Changing a minibinder against galectin, step by step

The target was a galectin from Passeriformes: MTPTIKKPKAQKDQREAARSMEGNIEILNLNMKPGNTLKVKGKISADTVGFSINLGCSSRDLALHFNPRFNESVIVCNSKCSDFWQTEHRDHHLPFFRGCTVKFFIEMLSDKFRVKLPDGHEVCFPNRHGYHNINYISIVGGLKIISFKMT

The starting design was a 64-residue minibinder: EVFFEKREDGAIVYWLRGGFPQPLIVILWGPGGTPKARLEYDPEKNSIEIFVEPLTEEELAAEQ

A model of the two together, with the target as the first chain:
Amino acid sequence: MTPTIKKPKAQKDQREAARSMEGNIEILNLNMKPGNTLKVKGKISADTVGFSINLGCSSRDLALHFNPRFNESVIVCNSKCSDFWQTEHRDHHLPFFRGCTVKFFIEMLSDKFRVKLPDGHEVCFPNRHGYHNINYISIVGGLKIISFKMT
Amino acid sequence: EVFFEKREDGAIVYWLRGGFPQPLIVILWGPGGTPKARLEYDPEKNSIEIFVEPLTEEELAAEQ
């Protein structure tokens, strides 16, 4: 499953609507390692189909694609290798909704990622490719980031 | 030390140096009211926090 990144529109349109700012952010060189946890705080747009948090070494090589989808009421996780999506994992426990401000945690372990959802439910996804560090993070779609913390 | 530039496609790129071997790079996409990134590093907690904040009136006047 491939998320779609919306290209920036003409500058005039983007100033007027500010609609392309729904959580589109890239963070490079953070050097997340096993033992690190990301705290993500943001507001989910009222009209979005979903968002994704992507962790890897580039947009083509992702250890974790974390993708809540509100129209399907599912959290989809996957990995990407050389721009090819691999096998999806799906979790039908989606405890947050459009229009909410949410805070969740992504913990990196040596063998997996563990995502702690707002209600305490955890989604786990294997570290399929043995990443020792994460230097590329993107946040795409209808999540407007308030803050992003690594500990 | 924070540096930034506005790219042709409308993105704002921040280079955030705080004693790291490589600068932390934060790329924000958005229209002319594009938020800014601010870095807080706490060596006691070994934590890095990135805040996405709207520009102030003063910062808008200074041509970010």

Every structure and outcome described here was predicted by computation, and none was measured in an experiment.

Step 1. The verdict on W29->H in a binder loop, together with I48->F in strand 5, was improved predicted binding over the starting design. H29 kept the tryptophan's packing against target N24 and E26 and its backbone hydrogen bond with N24. It added hydrogen bonds to target E26 and the backbone of G23, and a polar ring plausibly suited that acidic neighbor. I48 had rested on target L30, whereas the larger F48 also reached I27, F148 and M150, covering more of a hydrophobic patch while keeping the backbone bond with M150. Binder L24 also gained contact with target I27. Either change could have driven the gain, and both were carried forward in the best design so far, the incumbent.

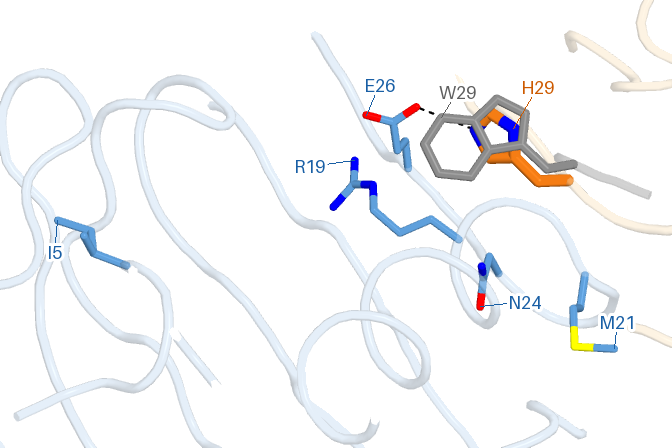
Binder change W29->H beside target I5, R19, M21, N24 and E26, with the old side chain gray, the new one orange and the target's residues blue. Only one of the repeated predictions is pictured each time, with dashes for its possible hydrogen bonds; the discussion ignores those that don't recur across predictions.

Step 2. When Q22->R was modeled in a binder loop, the complex was essentially unaffected. Arginine lay against target N29 just as glutamine had, and its extra length and positive charge found no new partner. The incumbent kept Q22.

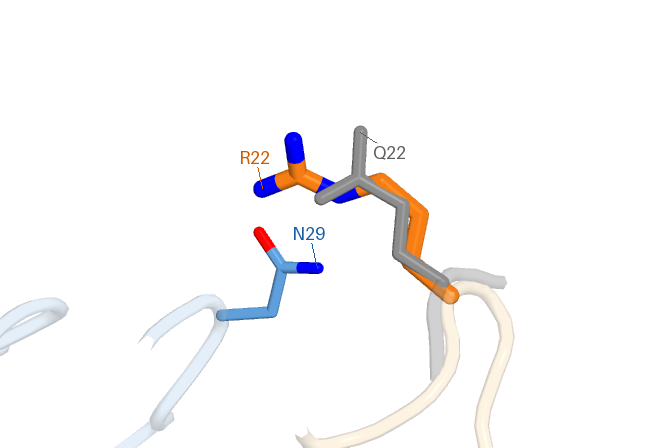
Binder change Q22->R beside target N29.

Step 3. The next variant carried V52->I in strand 5 and was predicted to stabilize binding. Isoleucine preserved the valine's backbone hydrogen bond with target I146 and its packing against I145, and it also reached target I25. One extra carbon probably let it bridge these two hydrophobic side chains while retaining the branched shape that suits a strand. Although binder L24 lost contact with target I27 and L30, this variant became the incumbent.

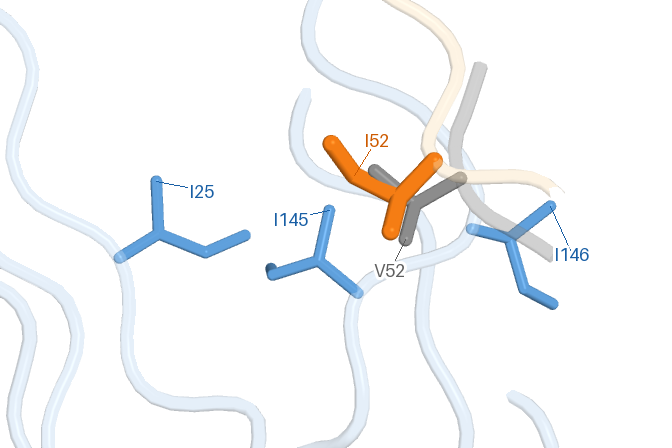
Binder change V52->I beside target I25, I145 and I146.

Step 4. The computed outcome of E8->P with G30->D, both in loops, was a complex about as stable as before. Binder position 8 made no lasting contact with either side chain. G30 had only grazed target M21, E22 and G23, and D30 only grazed N24. Binder H29 gained packing against target G23, while binder P31 and I52 lost theirs against target E22 and I25, respectively. The incumbent stayed.

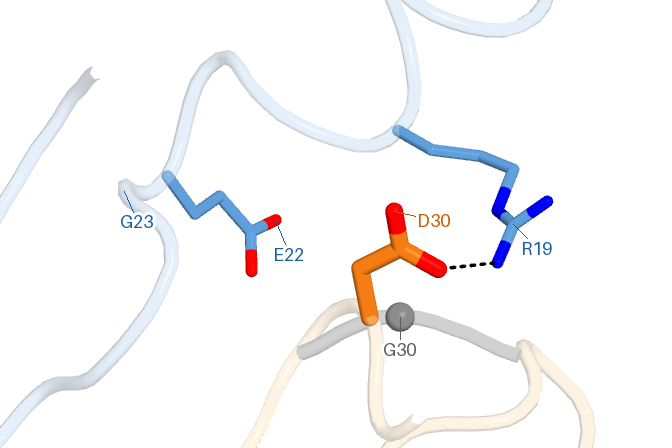
Binder change G30->D beside target R19, E22 and G23.

Step 5. For the bound minibinder, I27->L in strand 3 with F51->I in strand 5 was predicted to reduce affinity. L27 kept the backbone bond and packing with target E26 and added contact with target L28. F51 had lain against target S147, but the smaller I51 merely brushed I146 and S147. Elsewhere, binder H29 lost its packing against target N24, and binder F48 gained contact with target F148. Loss of the broad aromatic ring was a plausible cause, though the two changes were not separated. Neither was kept.

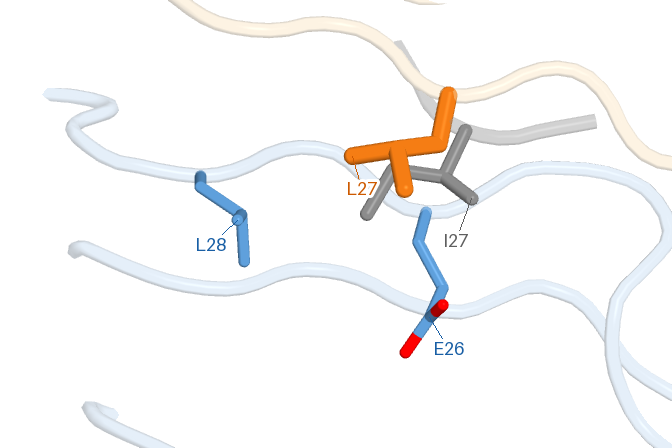
Binder change I27->L beside target E26 and L28.

Step 6. With S47->A and F51->K, both in strand 5, the binder's predicted hold on the target was looser. Alanine touched target T151 as serine had, and binder L24 regained target L30. K51, however, traded the ring's packing against target S147 for glancing contact with I146 and S147. The resemblance to step 5 suggested that F51 mattered, although removing the serine hydroxyl may also have cost something. The incumbent was retained.

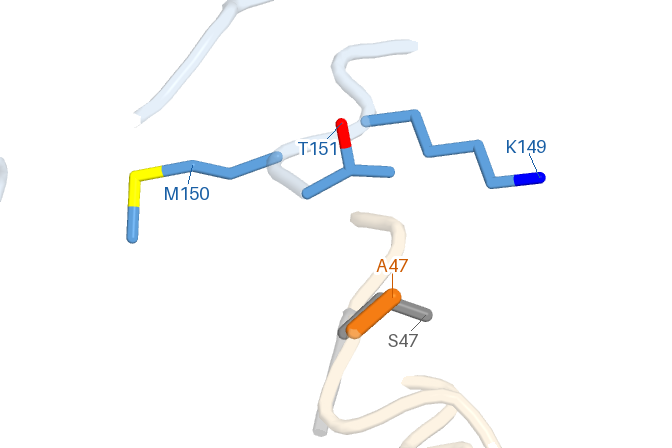
Binder change S47->A beside target K149, M150 and T151.

Step 7. The verdict on P35->Y, in strand 4, was improved predicted binding. Proline had made no lasting contact, whereas tyrosine both packed against target K144 and hydrogen-bonded to it. Tyrosine suits lysine because its ring can lie along the hydrocarbon stem while its hydroxyl can accept a bond from the charged tip. This new contact apparently outweighed the loss of packing between binder P31 and target E22, and Y35 joined the incumbent.

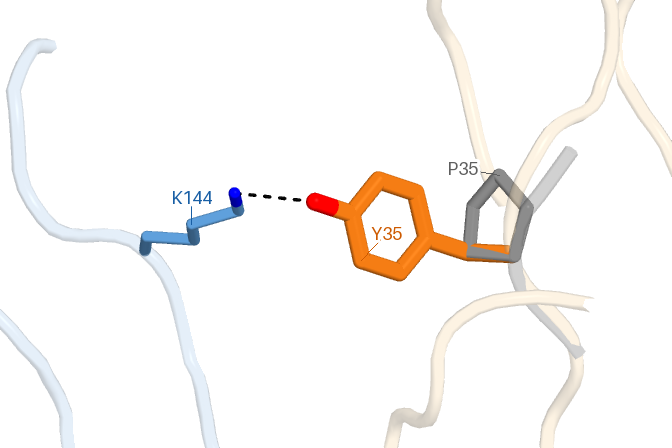
Binder change P35->Y beside target K144.

Step 8. When I27->M in strand 3 and S47->D in strand 5 were modeled, the complex was strongly destabilized. In the incumbent, I27 had packed against target E26 and bonded to its backbone, and S47 had touched target T151. The variant could not be placed reliably, so its contacts were unknown. Methionine is more flexible than isoleucine, and aspartate is charged and a poor strand former, so either could have disturbed the pairing with the target. Both were discarded.

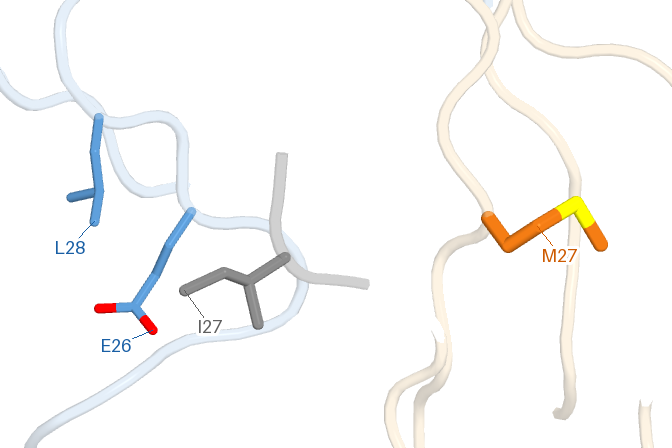
Binder change I27->M beside target E26 and L28, with the variant laid onto the earlier design's pose.

Step 9. The loop change Q22->R, now made on an incumbent carrying I52 and Y35, was predicted to be neutral for binding. Arginine kept the packing against target N29 and this time added a hydrogen bond to it. Such a bond may gain little if it only replaces bonds to water. The incumbent again kept Q22.

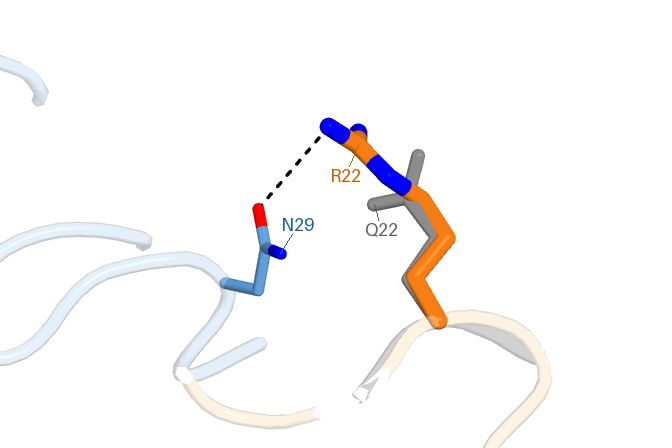
Binder change Q22->R beside target N29.

Step 10. With I50->K in strand 5, the modeled hold on the target was far looser. I50 had formed a backbone hydrogen bond with target F148 and, in the starting design, had also packed against target I27. No dependable bound arrangement emerged for the variant. The likely difficulty was a charge facing hydrophobic surface, where lysine would have to shed water with little in return. I50 stayed.

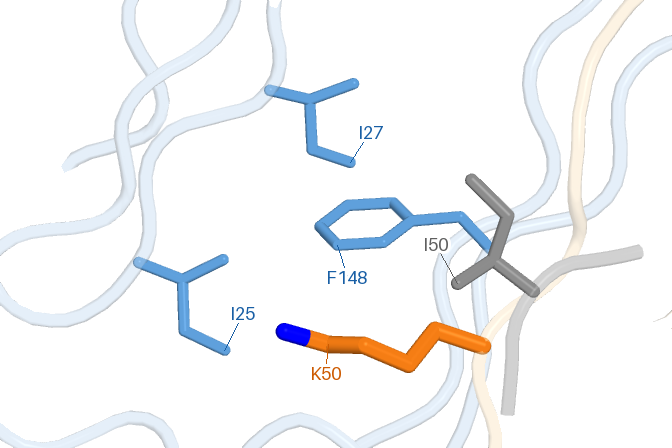
Binder change I50->K beside target I25, I27 and F148, with the variant laid onto the earlier design's pose.

Step 11. The verdict on four loop changes, V2->T, G18->A, Q22->R and T34->D, was essentially unchanged predicted binding. Binder positions 2, 18 and 34 had no persistent contact before or after, and R22 only skimmed target N29, against which glutamine had packed. These loops seemed tolerant of substitution, but none of the changes was adopted at this step.

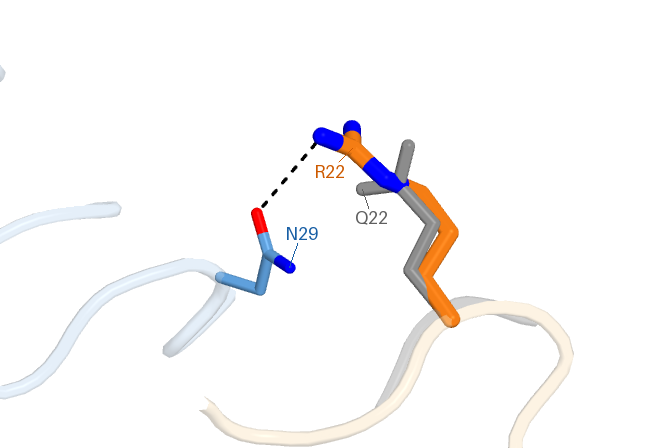
Binder change Q22->R beside target N29.

Step 12. The computed outcome of I25->W, in strand 3, was a much less stable complex. Binder I25 had packed against target L28 and paired with its backbone. Tryptophan held neither contact, and the binder shifted on the target, with binder I50 picking up target I27. The bulky ring probably could not fit while the strands stayed paired, showing how a side chain can cost a backbone bond. The incumbent kept I25.

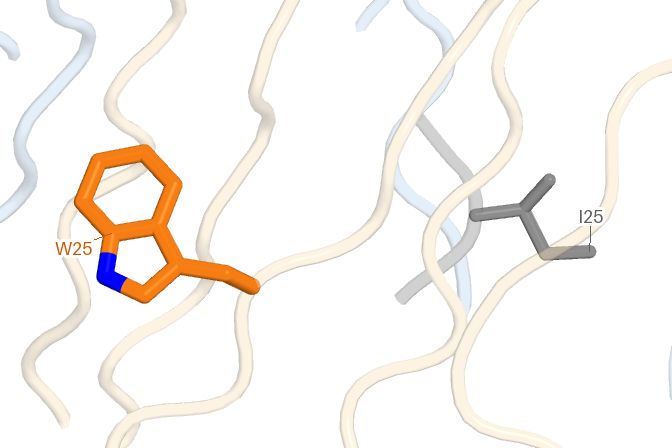
Binder change I25->W, with the old binder laid onto the new pose and no target residue close enough to be drawn.

Step 13. Combining R7->Q in strand 1, D9->L in a loop, L28->R in strand 3 and E49->N in strand 5 was predicted to reduce affinity sharply. Binder R7 and D9 had made no stable contact. Binder L28, though, had packed against target I25, and E49 had hydrogen-bonded to target S147 while touching S147 and K149. The variant gave no trustworthy pose. Putting arginine against a hydrophobic residue and removing a negative charge beside a lysine were both plausible causes, but neither was isolated. All four changes were dropped.

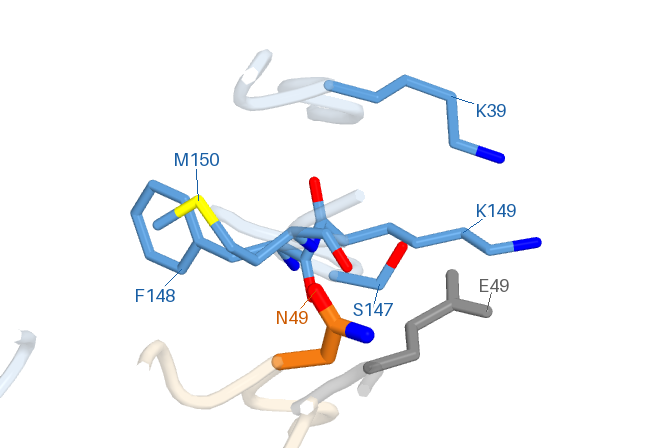
Binder change E49->N beside target K39, S147, F148, K149 and M150, with the variant laid onto the earlier design's pose.

Step 14. With F3->R in strand 1 and the loop changes G18->A, Q22->P and G30->D, the predicted hold on the target was tighter. Binder positions 3, 18 and 30 had no lasting contact before or after, and P22 lay against target N29 as glutamine had. The only new contact was binder L24 with target L30, so the contacts explained little. Proline may have stiffened the loop leading into strand 3, but no single change could be credited. All four entered the incumbent.

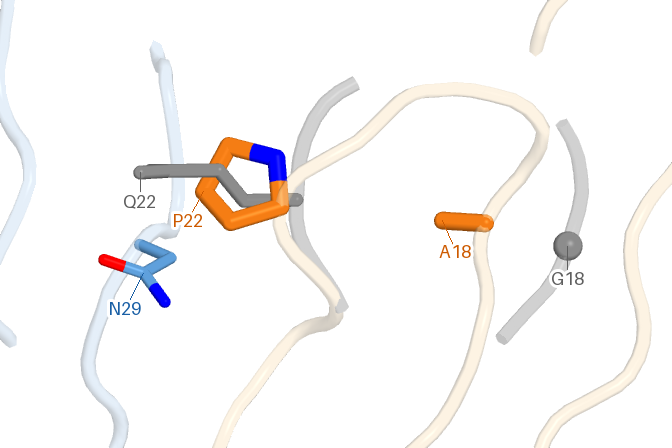
Binder changes Q22->P and G18->A, shown with target N29.

Step 15. When V26->N was modeled in strand 3, the complex was greatly destabilized. Valine had packed against target I27, and asparagine gave that up while making a backbone hydrogen bond with target E26. Binder H29 also lost its bond to target E26 and its packing against G23, although binder F48 gained target L30. A polar amide was probably a poor match for this hydrophobic spot, and the incumbent kept V26.

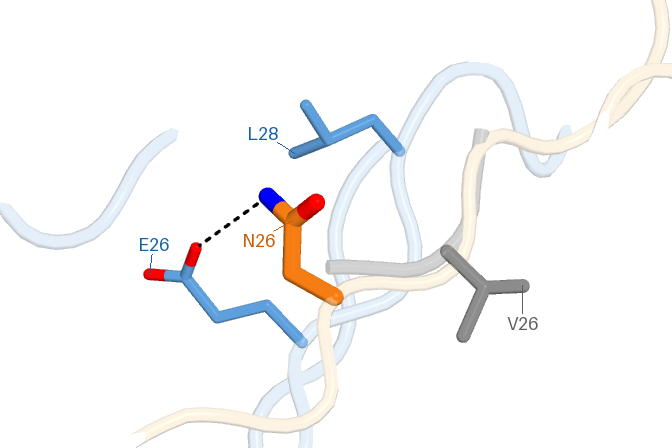
Binder change V26->N beside target E26 and L28, with the old binder laid onto the new pose.

Step 16. The predicted outcome of E57->P, in the binder's helix, was a practically unchanged complex. Neither residue made sustained contact with the target. Proline can disrupt a helix, but any such effect apparently mattered little to the interface. The incumbent stayed.

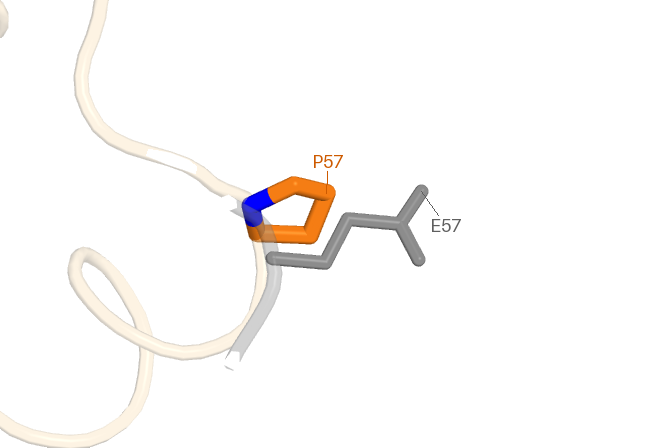
Binder change E57->P, with no target residue close enough to be drawn.

The best design overall came from step 14 and carried F3->R, G18->A, Q22->P, W29->H, G30->D, P35->Y, I48->F and V52->I. Its interface was confidently modeled, and its predicted binding was far better than that of the starting design.

Final sequence: EVRFEKREDGAIVYWLRAGFPPPLIVILHDPGGTYKARLEYDPEKNSFEIFIEPLTEEELAAEQ

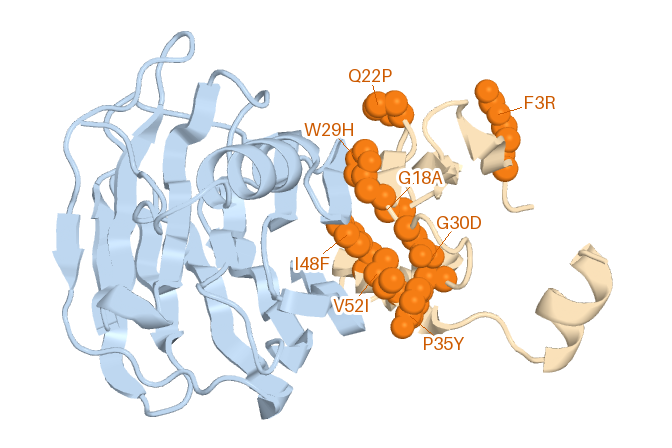
The whole final complex, with the target pale blue, the binder pale orange and the side chains that differ from the start as orange spheres.

The predictions favored a binder that paired backbones with two target strands: binder strand 3 and its flanking loops along target N24 to N29, and strand 5 along target I146 to M150. They favored hydrophobic side chains on this framework, with binder I25 against target L28, V26 against target I27, L28 against target I25, and I52 spanning target I25 and I145, along with F48 and I50. At polar target residues, the best design placed H29 by E26, Y35 by K144, and E49 by S147 and K149. Binder I27 and F51 also seemed worth keeping, although the evidence for them, as for L28, H29, F48 and E49, came only from combined changes.

The clearest things to avoid, according to the predictions, were a bulky ring at binder position 25, a polar amide at 26 and a positive charge at 50. Arginine at 22 offered no gain, and positions away from the target were often tolerant. The gains traceable to single changes, I52 and Y35, both came with a side chain reaching a compatible neighbor while the strand pairing stayed intact.